Designing an antibody against a death-on-curing family toxin

A protein surface that mixes oily side chains, acidic groups and exposed backbone poses an awkward problem: a binder has to cover the oily parts without leaving the polar ones short of partners. Here that surface belongs to a death-on-curing family toxin from a type II toxin-antitoxin system of Alphaproteobacteria, and the binder is an antibody Fv.

Target sequence: MAIKGRTGILSEAGLQSALDRPYSGYYRPIYAKAAALVESLTQNHGFLDGNKRTAVALMFLMLHRSRYSLGSNDDEIERMVIAAATGDMRFEALKAWFKASIMSFDEIFDGQDG

Starting design: VH: QVQLVQSGAEVKKPGSSVKVSCKASGGIKSNYVISWVRQAPGQGLEWMGWIRPRYGTANYAQKFQGRVIITADESSNTAYMELNSLKSEDTAVYYCAKVRLDLDRAQPRVRLTAMDIWGQGTMVTVSS VL: DIVLTQTPLSLPVSLGDQASISCRSSQSLSDIYGGSNLHWYLQKPGQSPKLLIYKASKRASGVPDRFSGSGSGTDFTLKISRVEAEDLGVYFCSQADYNWRFTFGAGTKLELK

Binder residues are marked VH or VL, and numbering runs sequentially along each chain rather than following an antibody scheme. All structures and binding outcomes here are computed, not measured. Each variant is made from, and compared with, the working design, the best one so far.

In the starting design, VH N31 rests against target M103 and E107, while VH Y55 touches target A100 and hydrogen-bonds to the I102 backbone. Might VH N31→D with VH Y55→L be expected to bind more poorly?

Result: No; predicted binding is similar, and neither edit is kept. VH D31 puts a negative charge near target E107, and VH L55 loses the hydrogen bond. New bonds from VH R52 to the target backbone at A100, S101 and I102 may compensate.

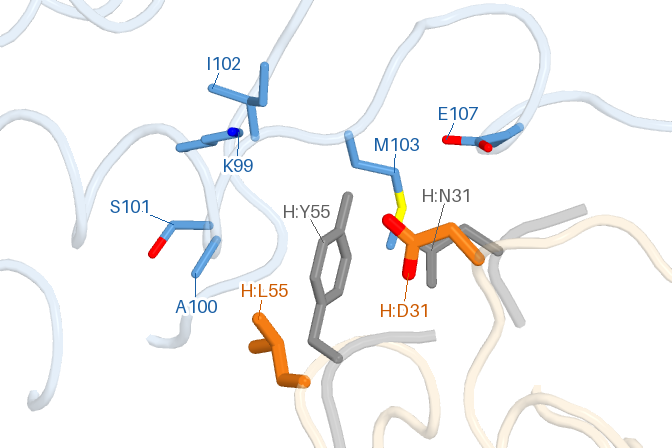
VH N31→D and Y55→L near target A100, I102, M103 and E107, with old side chains gray, new ones orange and target residues blue. Each close-up shows one of several predicted models, with close polar atoms joined by dashes; the text goes by what most predictions agree on, which may be fewer bonds.

VL W100 lies against the target loop of G71, S72 and N73. Is the VL W100→F variant predicted to bind more tightly?

Result: No, modelled binding is essentially unchanged, so tryptophan stays. Phenylalanine covers the same residues, suggesting that a smaller aromatic ring is enough.

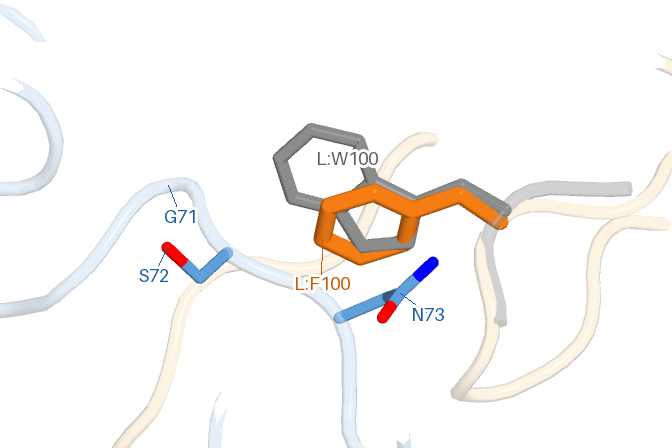
VL W100→F beside target G71, S72 and N73.

VH V110 sits against the hydrophobic target residues L70 and I108. Does VH V110→I improve predicted binding?

Result: No; it comes out neither better nor worse, and valine remains. Isoleucine also reaches target S69 and M103, but losses elsewhere, including the salt bridge from VH R100 to target D113, may cancel the gain.

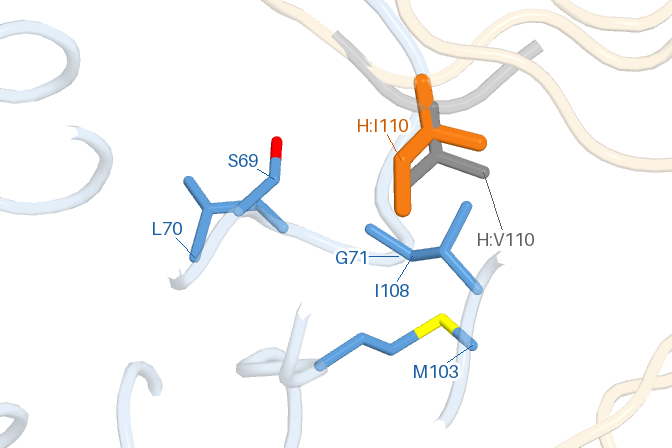
VH V110→I among target S69, L70, M103 and I108.

VH K29 only grazes target D110. VH L101 leans on target M103 and I108, and its backbone bonds to Q112. Might VH K29→P with VH L101→Q be expected to weaken binding?

Result: No; binding is predicted to improve, and both edits enter the working design. VH P29 settles against target D110, and VH S30 gains a backbone hydrogen bond to that residue. VH Q101 keeps its backbone bond but gives up leucine's hydrophobic contacts. Proline may steady its loop in a useful shape, though neither edit can be credited alone.

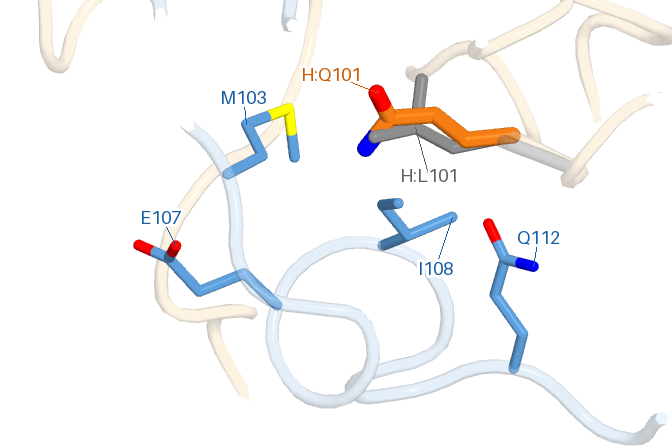
VH L101→Q near target M103, I108 and Q112.

VH P29 now touches target D110, VH Q101 bonds to target Q112, and VH D102 just brushes target I108 and F109. Is a variant with VH P29→K, Q101→H and D102→Y predicted to bind more tightly?

Result: No; computed binding is far weaker, and the edits are dropped. VH H101 regains contact with target M103 and I108, and VH Y102 makes little contact, while VH S30 loses its hydrogen bonds to target D110. Removing proline may loosen that loop, but the other edits could also be responsible.

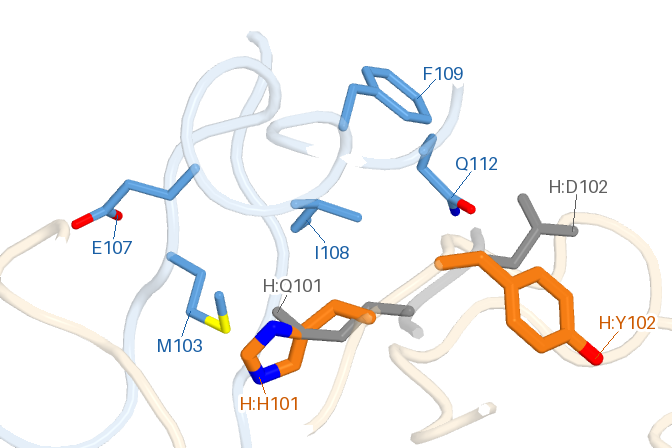
VH Q101→H and D102→Y near target M103, I108, F109 and Q112.

VH S30 bonds to target D110 through both backbone and side chain, whereas VL R101 has no steady target contact. Does VH S30→Y with VL R101→K represent a predicted improvement?

Result: No, the prediction is a regression, so both are discarded. VH Y30 keeps the backbone bond and touches target E107, but the side-chain bond goes, as does the contact between VH N31 and target E107. Tyrosine's bulk may disturb its neighbours, or VL K101, still off the interface, may act indirectly.

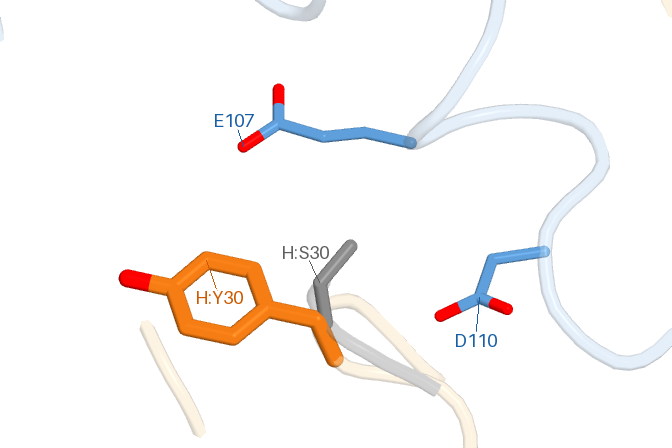
VH S30→Y beside target E107 and D110.

VH P108, in the CDR-H3 loop, meets target F60 and H64 and makes a backbone hydrogen bond to S69. Might VH P108→L be expected to bind more poorly?

Result: No; it is predicted to bind better, and leucine is carried forward. It preserves those contacts and adds target L61. The longer nonpolar side chain probably covers this hydrophobic helix face more fully.

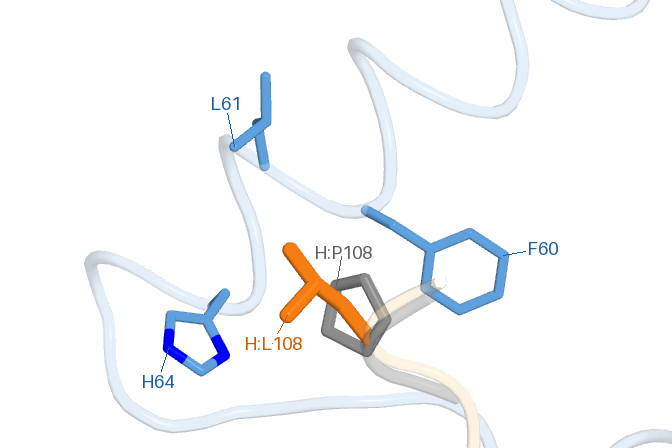
VH P108→L against target F60, L61 and H64.

VH R52 touches target G71 and M103. VL N99 makes a web of hydrogen bonds with target N73, D74 and D75. Is VH R52→S with VL N99→P predicted to tighten binding?

Result: No; expected binding is far weaker, and the pair is rejected. The variant cannot be placed reliably on the target, so its contacts are unknown. Proline lacks asparagine's polar side chain and backbone NH, and serine lacks arginine's reach, so either edit could be costly.

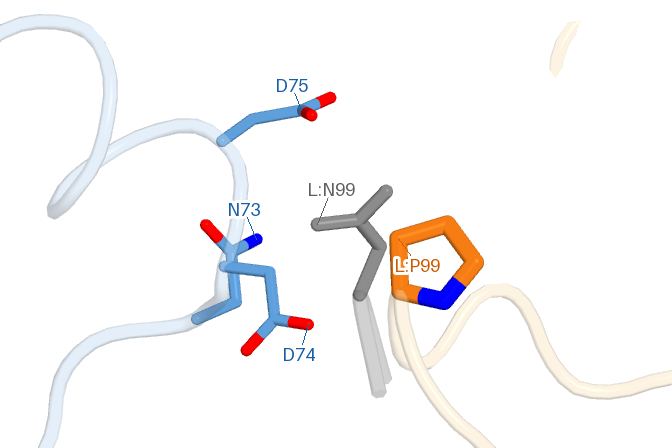
VL N99→P near target N73, D74 and D75, with the variant overlaid on the working design's pose.

VL W100 still covers target G71, S72 and N73. Does VL W100→F improve predicted binding in the updated working design?

Result: No; it is again neither better nor worse, and is not adopted. Phenylalanine holds the same loop contacts, with a mix of gains and losses elsewhere.

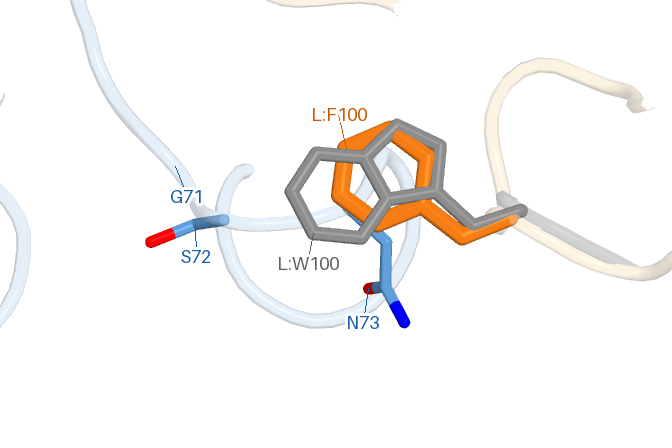
VL W100→F against target G71, S72 and N73.

VH S30 still offers its hydroxyl and backbone to target D110. Might VH S30→V be expected to bind less well?

Result: No; modelled binding is similar, and serine stays. Valine retains only the backbone bond, which suggests that the hydroxyl is dispensable and that its loss alone does not explain the setback with tyrosine here.

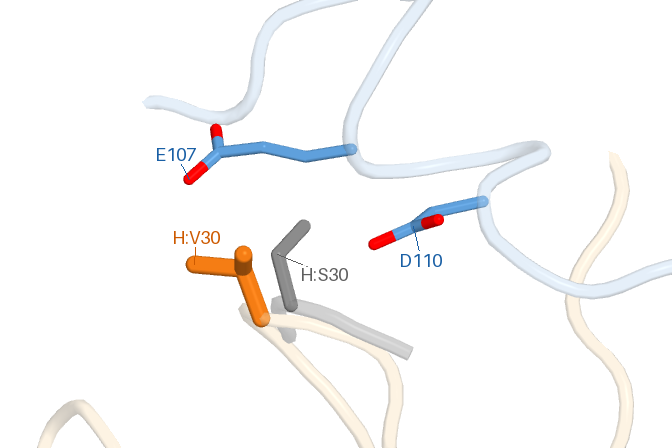
VH S30→V beside target E107 and D110.

VH P53 has no steady target contact, VH R54 forms a salt bridge with target E107, and VL Y98 bonds backbone to backbone with target D74. Is the combination of VH P53→V, VH R54→K and VL Y98→R predicted to bind more tightly?

Result: Yes, computed binding is tighter, and all three join the working design. VH K54 keeps the salt bridge, VH V53 stays off the target, and VL R98 loses the backbone bond, only skimming target N73 and D74. These contacts do not explain the gain. Extra positive charge near an acidic patch might help, but no edit is tested alone.

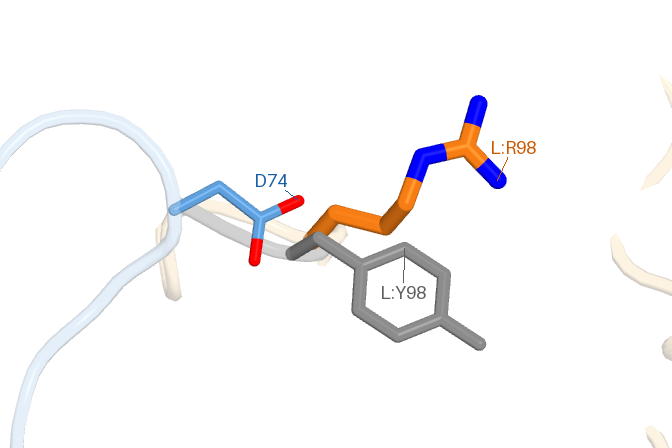
VL Y98→R near target D74.

VL S30 makes no lasting contact with the target. Does VL S30→D represent an improvement in predicted binding?

Result: No; it is about level, and is left out. Aspartate also fails to engage the target, probably because it is too far away.

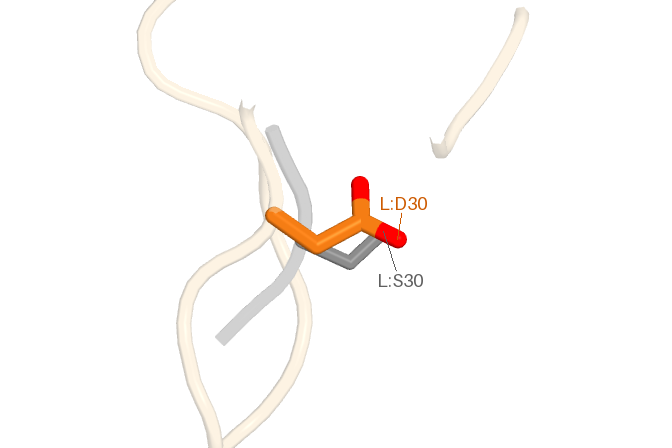
VL S30→D, with no target residue close enough to show.

Back at the target's G71, S72 and N73, VL W100 presents a broad, flat ring. Might VL W100→L be expected to bind more poorly?

Result: Yes, poorer binding is expected, so tryptophan is retained. Leucine touches only target N73. Since phenylalanine is tolerated, a flat aromatic face seems to suit this loop better than a branched aliphatic group.

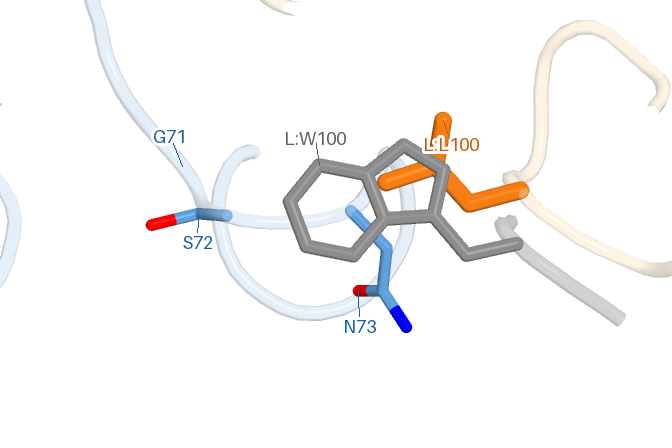
VL W100→L beside target G71, S72 and N73.

Neither VH R105 nor VL I32 touches the target consistently, while VL W100 lies on its usual loop. Is VH R105→E with VL I32→P and VL W100→F predicted to bind more tightly?

Result: No, modelled binding is essentially unchanged, and the working design stands. VH E105 and VL P32 remain off the interface, and phenylalanine again spans target G71 to N73, which may be why little changes.

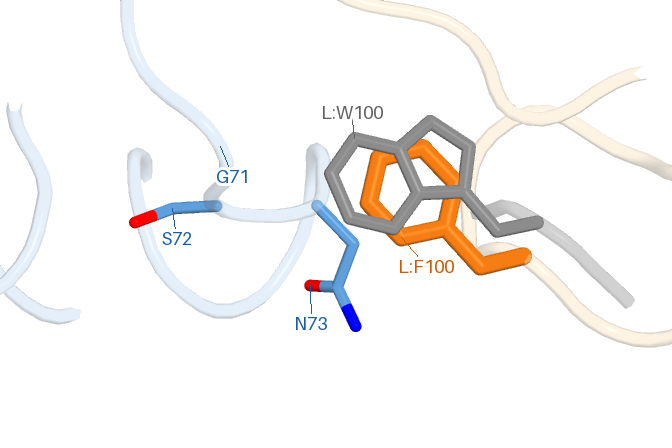
VL W100→F alongside target G71, S72 and N73.

The best design overall carries VH K29→P, P53→V, R54→K, L101→Q and P108→L, plus VL Y98→R. It has a confidently modelled interface and is predicted to bind far better than the starting design.

Final design: VH: QVQLVQSGAEVKKPGSSVKVSCKASGGIPSNYVISWVRQAPGQGLEWMGWIRVKYGTANYAQKFQGRVIITADESSNTAYMELNSLKSEDTAVYYCAKVRQDLDRAQLRVRLTAMDIWGQGTMVTVSS VL: DIVLTQTPLSLPVSLGDQASISCRSSQSLSDIYGGSNLHWYLQKPGQSPKLLIYKASKRASGVPDRFSGSGSGTDFTLKISRVEAEDLGVYFCSQADRNWRFTFGAGTKLELK

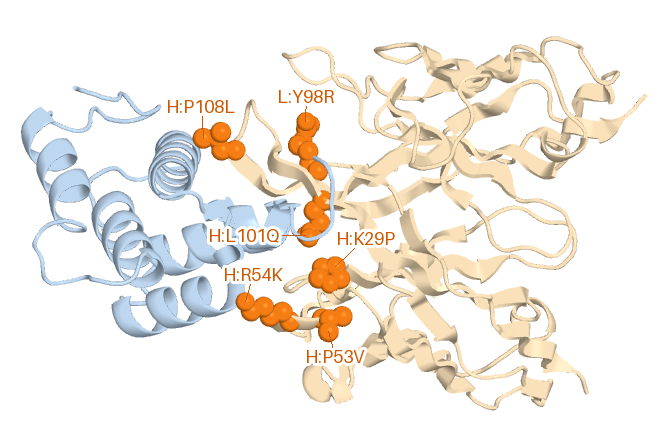
The final complex, with the target pale blue, the binder pale orange and side chains that differ from the start as orange spheres.

So what does this target want? The predictions favor hydrophobic cover for target F60, L61 and H64, where leucine at VH 108 is the only edit to bring a gain by itself. VH L103 and V110 cover target F105, L70 and I108, though enlarging the valine to isoleucine brings no benefit. For the target's G71 to N73 loop, they favor an aromatic ring at VL 100, either tryptophan or phenylalanine.

Around these patches, the favored design gives the acidic groups partners: VH K54 for target E107, VH R109 for target D74, and VL N99 for target D75. Target D110 meets VH P29 and the backbone of VH 30, where a small residue, serine or valine, will do. The predictions argue against leucine at VL 100. They also warn against three combinations whose individual effects remain unresolved: tyrosine at VH 30 with lysine at VL 101, reverting VH P29 while placing histidine and tyrosine at VH 101 and 102, and serine at VH 52 with proline at VL 99.